# Mutating a minibinder against a Dyadobacter DUF2442 protein

The target, a DUF2442 domain-containing protein from Dyadobacter: MTLTINVTAAEYLSDYKILVKFNDSTQQILDFEDFFIANPHPQHDIYRNKEHFKNFKIEKGTLVWGEDWDLIFPVEQLHAGHIQF

The starting minibinder, 93 residues long: SEELEELLEERVEELIEKKYGLSKDKFKVAVKIFNEGPGVLGVEIIVKFEKDGKKIIVYLFVIFENVGEEISEEEKEEIIDEAIKELEKKLDQ

Predicted complex (target, then binder):
Amino acid sequence: MTLTINVTAAEYLSDYKILVKFNDSTQQILDFEDFFIANPHPQHDIYRNKEHFKNFKIEKGTLVWGEDWDLIFPVEQLHAGHIQF
Amino acid sequence: SEELEELLEERVEELIEKKYGLSKDKFKVAVKIFNEGPGVLGVEIIVKFEKDGKKIIVYLFVIFENVGEEISEEEKEEIIDEAIKELEKKLDQ
């Protein structure tokens, strides 16, 4: 049996934490703070502002920020609960 | 599993070249295989390219169950064929 893992729901919690739910009925609480600390970059920096950080979307089964996908993360990392940087 | 990653990467590259008419220097492919538990294999494919001035990034993560400890050549082809099928579905979304 095969199953493609997709994000199905996401909810901002606080600070840089997002609750992410997947189509396999699992979920993760992801904290993006360490990513922002370790990866300063003009493309990412706007999303350190919490009002912009809250404005994420689910597209093609993953979390994206910005109309041009300025910030996007691999589904495996979200599902495993570990953002690599 | 390094052989499977290389074979799958080649098949993904062939798909992107044929589907979009792109030379290899116009896109990037990454394939990773994860051991998700006894008899369970995780396959991650990441494709990045530009089309009509827009950046396109596709992340696919597929779980395969009931995979033997030693993956036969037939099992490798089945995994590759299914992963390519799932990737093309996501590209067509």

The binder's third strand lies alongside the target's N-terminal segment, with binder F61, I63 and E65 making backbone hydrogen bonds to target I5, L3 and M1, respectively. Side chains from the binder's sheet also meet target I72 through E76, a largely hydrophobic stretch ending in an acid, while the binder's second helix reaches target T2, T4, N6 and K60.

All structures and effects on binding here are computed predictions, not measurements. Each mutant is made from, and compared with, the best design so far, called the template.

## Y59W and I63W

Problem: Do Y59W and I63W push predicted affinity up or down?

Solution: Far down. In the template's third strand, Y59 rests on target F73 and P74, and I63 on target I5. The mutant cannot be placed reliably. The tryptophans may be too bulky, though neither can be blamed individually.

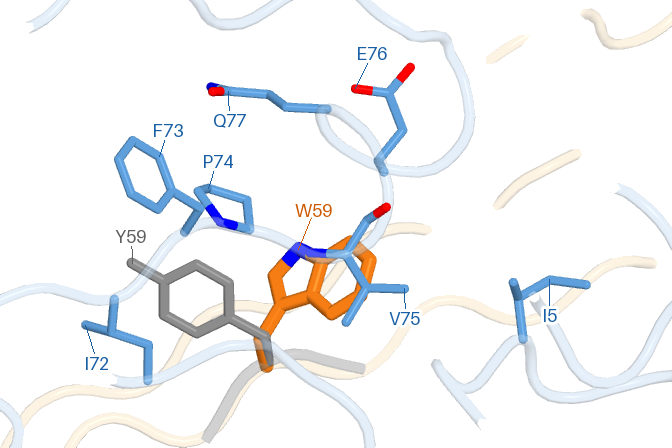
Y59W overlaid on the template's pose near target I5 and I72 through Q77, with the old side chain gray, the new one orange and target residues blue. Throughout, dashed lines are the polar contacts of just the one model drawn; some don't hold up in repeat predictions, and the text doesn't count them.

## L60Y

Problem: Where does L60Y land relative to the template?

Solution: Far below it, the prediction says. Binder L60, in the third strand, only grazes target T4, yet tyrosine leaves no convincing complex. That faint contact does not explain the drop.

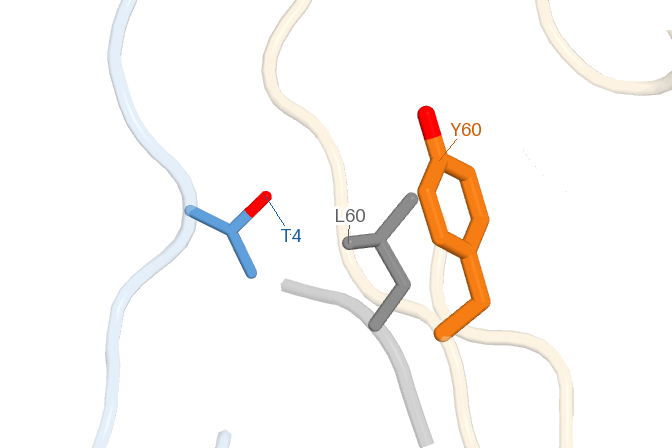
L60Y beside target T4.

## E65Y

Problem: Does E65Y make the binder stickier?

Solution: No, it is predicted to be much less sticky. Binder E65 pairs its backbone with target M1 and leans against that residue. With tyrosine, no dependable binding arrangement emerges, for reasons the contacts leave unclear.

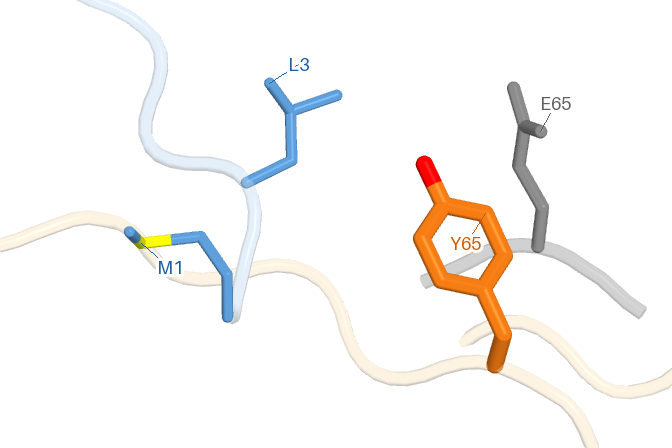
E65Y with target M1 and L3.

## F61Q and V62I

Problem: Would you expect F61Q with V62I to raise or lower affinity?

Solution: Predicted affinity falls sharply. Binder F61 nestles against target I5, V75 and E76, while its strand neighbor V62 meets target T4. The mutant's placement is uncertain. Polar glutamine plausibly suits that largely greasy patch poorly, but this pair does not separate the mutations.

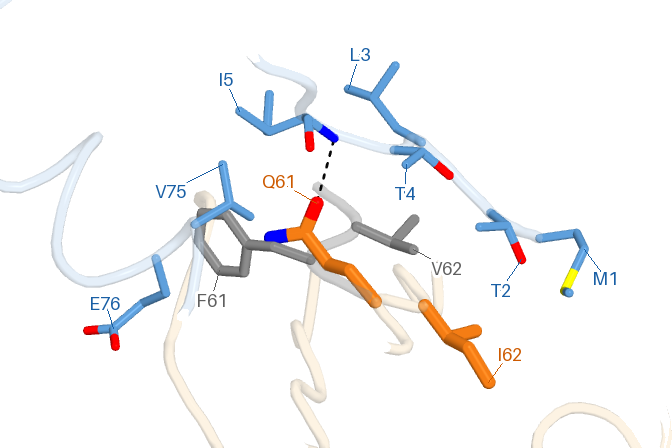
F61Q and V62I with target M1 through I5, V75 and E76.

## K32M and E65Y

Problem: Where does K32M with E65Y rank against the template?

Solution: Above it in predicted binding, and both mutations carry forward. Binder K32, in the first strand, brushes target Q84, whereas M32 has no lasting target contact. Binder Y65 keeps the backbone bond and packing with target M1. Since E65Y alone fares badly, K32M makes the difference in this pairing, although the contacts do not show how.

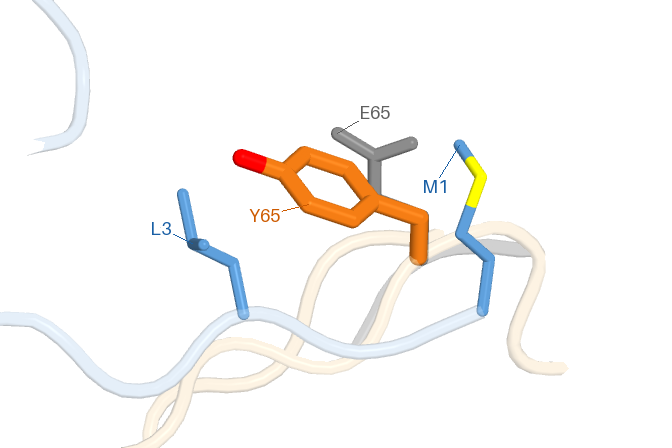
E65Y near target M1 and L3.

## V62I

Problem: Is the binder stickier with V62I alone?

Solution: Yes, it is modelled as stickier, and V62I joins the template. Binder V62 sits against target T4, while I62 only skims target T2, L3 and T4. Those light contacts do not account for the gain. Both side chains suit strands, and the larger may help the binder's own packing.

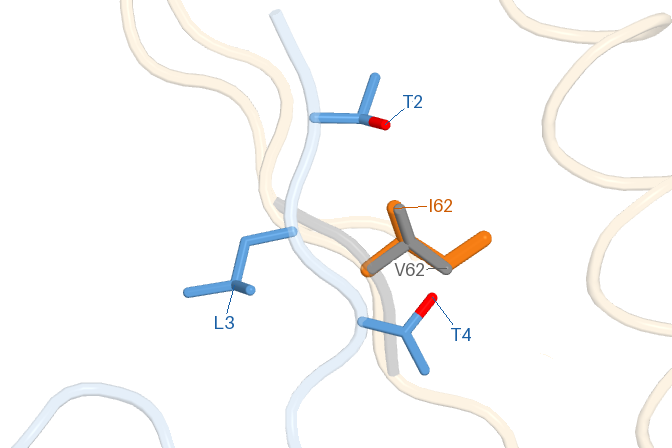
V62I alongside target T2, L3 and T4.

## E44R and Y65W

Problem: Which way do E44R and Y65W move affinity?

Solution: Steeply down, by prediction. Binder E44, in the second strand, touches the similarly charged target E76, and binder Y65 pairs with target M1. Arginine looks like a natural partner for an acid, yet the mutant finds no trustworthy fit. Either mutation could be responsible.

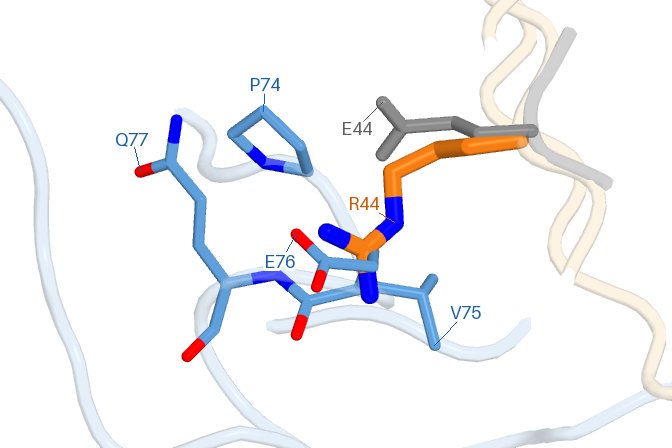
E44R overlaid on the template's pose, with target P74 through Q77.

## E44H

Problem: Where does E44H fall relative to the template?

Solution: Far below it in predicted binding. Histidine removes the negative charge beside target E76, but the complex becomes poorly defined. This suggests that binder E44 supplies something that outweighs any repulsion.

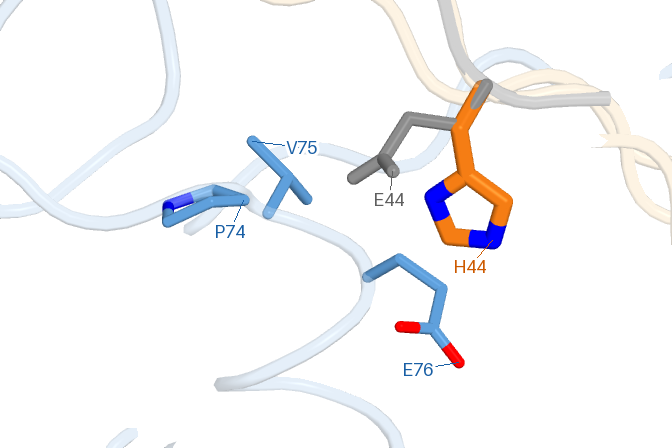
E44H overlaid on the template's pose, with target P74, V75 and E76.

## Y59F and F61D

Problem: Do Y59F and F61D make a stickier binder?

Solution: No, the computed result is far less sticky. Binder Y59 covers target I72, F73 and P74, and binder F61 contacts target I5, V75, E76 and H79. No reliable placement remains. Y59F removes only a hydroxyl, so the likelier cause is F61D, which would put an acid among hydrophobic groups and near target E76.

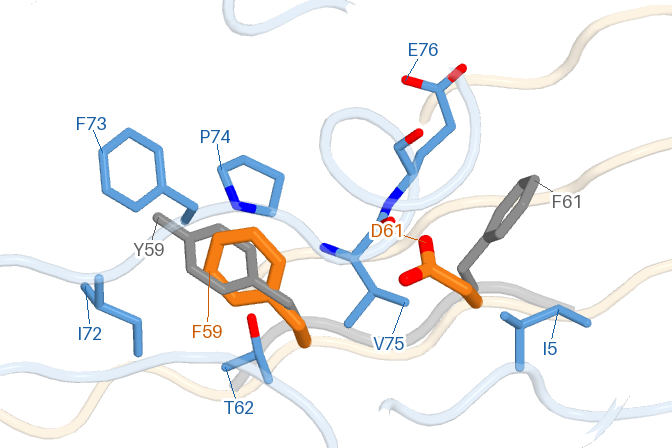
Y59F and F61D overlaid on the template's pose, with target I5, T62 and I72 through E76.

## Y59L

Problem: Does Y59L send affinity up or down?

Solution: Up, in the prediction, and this becomes the template. Binder residue 59 keeps target I72 but exchanges target F73 and P74 for T62. Elsewhere, binder I46 now meets target P74 and binder L60 meets target T4, while backbone hydrogen bonds linking binder K90 and Q93 to target K60 drop out. The smaller leucine may let the sheet settle more snugly.

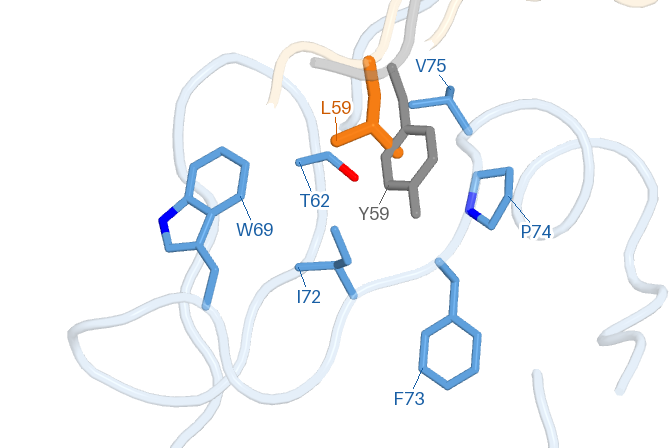
Y59L among target T62, W69 and I72 through V75.

## E82L

Problem: Where does E82L stand against the template?

Solution: On par in predicted binding, so the template stays. Binder E82, on the second helix, rests against target T2, which leucine hardly reaches. Neither the charge nor that contact seems critical.

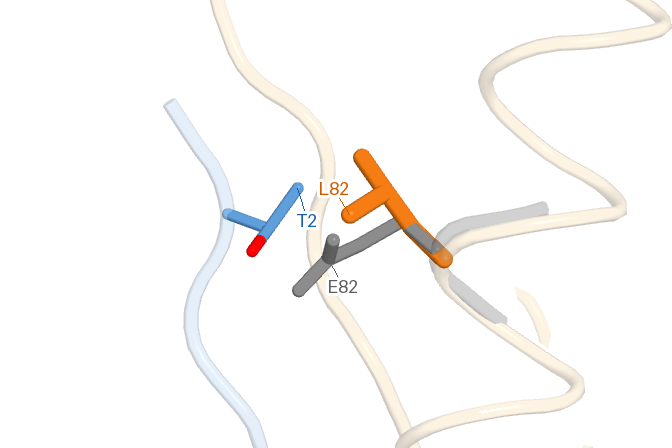
E82L beside target T2.

## F34I

Problem: Does F34I add stickiness?

Solution: No, it is predicted to be about equally sticky and is not kept. From the binder's first strand, both phenylalanine and isoleucine lie against target E76, so an aromatic ring appears unnecessary here.

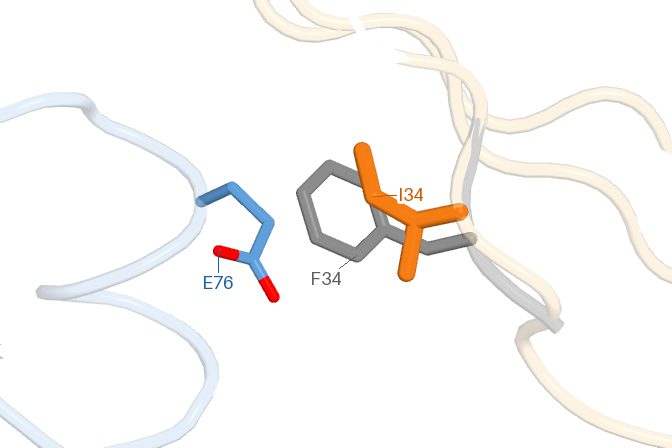
F34I beside target E76.

## E82Q

Problem: What is your guess for E82Q, higher affinity or lower?

Solution: Neither, it seems from the prediction, and the template is unchanged. Glutamine preserves the contact with target T2, and binder K90 gains packing against target K60. As with leucine, losing the charge appears to matter little.

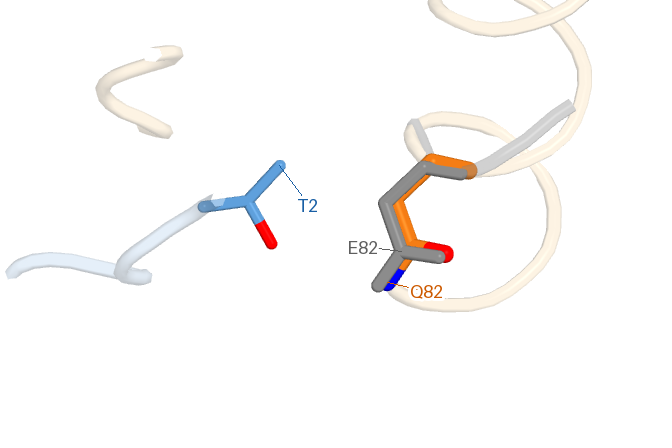
E82Q next to target T2.

## I63A

Problem: Where does I63A land relative to the template?

Solution: Far below it in computed binding. Binder A63 retains the backbone hydrogen bond to target L3 but loses isoleucine's contact with target I5. Strand pairing alone seems insufficient without a side chain long enough to cover that hydrophobic neighbor.

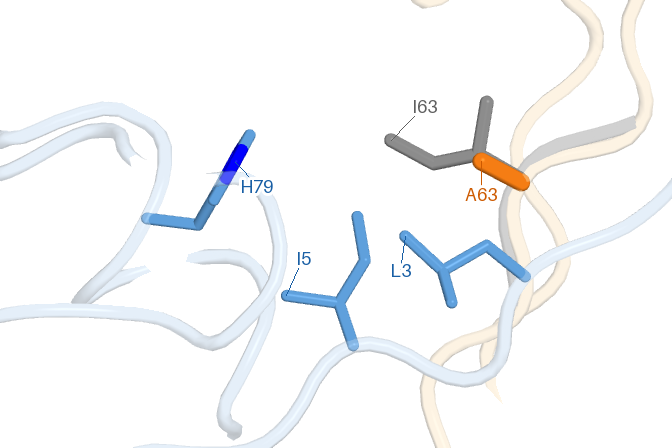
I63A with target L3, I5 and H79.

## Q93F

Problem: Does Q93F make the binder stickier?

Solution: No, it is expected to be much less sticky. Q93, the binder's last residue, lightly touches target K60, and phenylalanine finds no consistent partner. An exposed hydrophobic ring might be unfavorable, but so small a contact change leaves the loss unexplained.

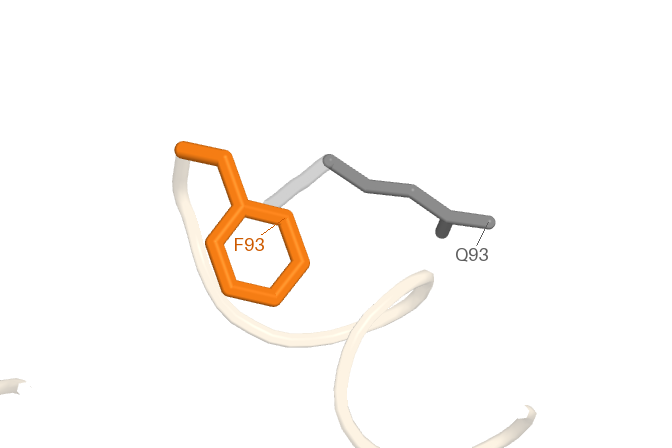
Q93F with the old binder overlaid on the new pose and no target residue close enough to draw.

## F61S

Problem: Does F61S push affinity up or down?

Solution: A long way down, as modelled. Serine is too small to replace the ring lying against target I5, V75, E76 and H79, and no credible complex results. This single mutation supports what the glutamine and aspartate mutants suggest: binder position 61 needs hydrophobic bulk.

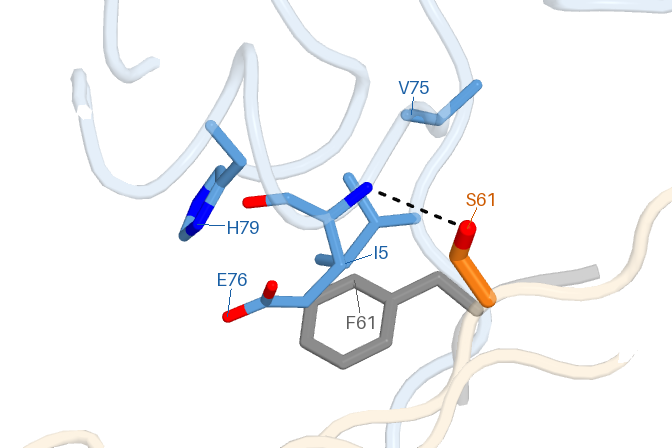
F61S with target I5, V75, E76 and H79.

## E44I

Problem: How does E44I place against the template?

Solution: Far below it, with no well-defined predicted complex. In the current template, E44 lies on target P74 and hydrogen-bonds to the backbone of target V75 and E76. Isoleucine's side chain cannot make those bonds. A need for glutamate as an acceptor would also fit the histidine and arginine results.

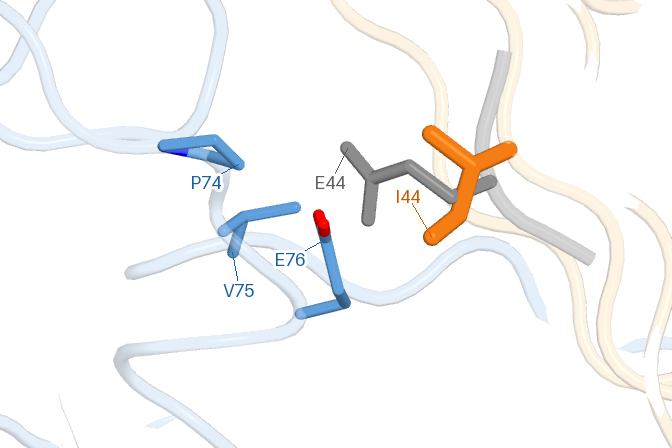
E44I near target P74, V75 and E76.

## F34S and K90Q

Problem: Is the binder stickier with F34S and K90Q?

Solution: No, it is predicted to be less sticky. Binder F34 touches target E76. Binder K90, on the second helix, hydrogen-bonds to target N6 and the backbone of target K60, the latter a bond that comes and goes between predictions. Neither replacement holds a steady contact, and binder E82 also loses target T2. The cost could come from either mutation or both.

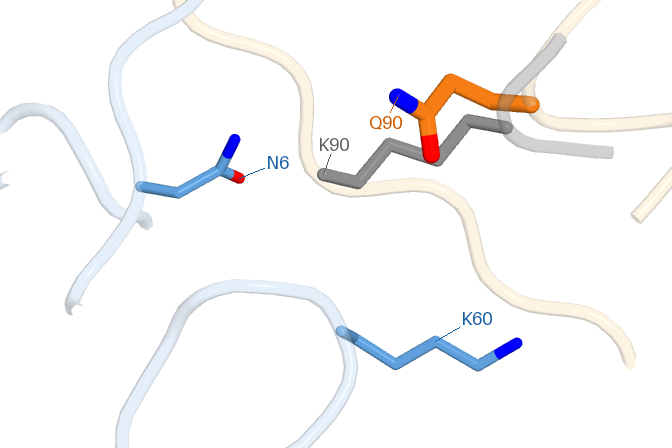
K90Q with target N6 and K60.

## The final design

The best design carries K32M, Y59L, V62I and E65Y. Its predicted binding is far better than the start's, and its interface is modelled with confidence.

Its sequence: SEELEELLEERVEELIEKKYGLSKDKFKVAVMIFNEGPGVLGVEIIVKFEKDGKKIIVLLFIIFYNVGEEISEEEKEEIIDEAIKELEKKLDQ

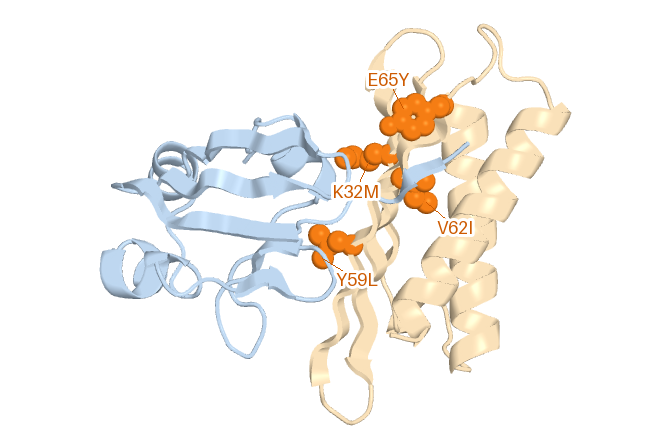
The final complex, with the target pale blue, the binder pale orange and side chains that differ from the start as orange spheres.

## What this target wants

The predictions favor a binder strand whose positions 61, 63 and 65 pair with the backbone of target I5, L3 and M1. They also favor well-sized hydrophobic side chains along it: phenylalanine at 61, isoleucine at 62 and 63, and leucine at 59, facing target T62 and I72. Tyrosine at binder position 65 is favored only alongside methionine at 32.

Around that strand, the favored design keeps binder E44 for the backbone of target V75 and E76, despite the nearby like charge. It also keeps a hydrophobic residue at 34 and lysine at 90, though their separate contributions are unresolved. Binder position 82 is tolerant, accepting glutamate, glutamine or leucine.

The predictions argue against polar side chains at binder position 61, alanine at 63, replacing glutamate at 44, tyrosine at 60, phenylalanine at 93, and tryptophans at 59 and 63 together.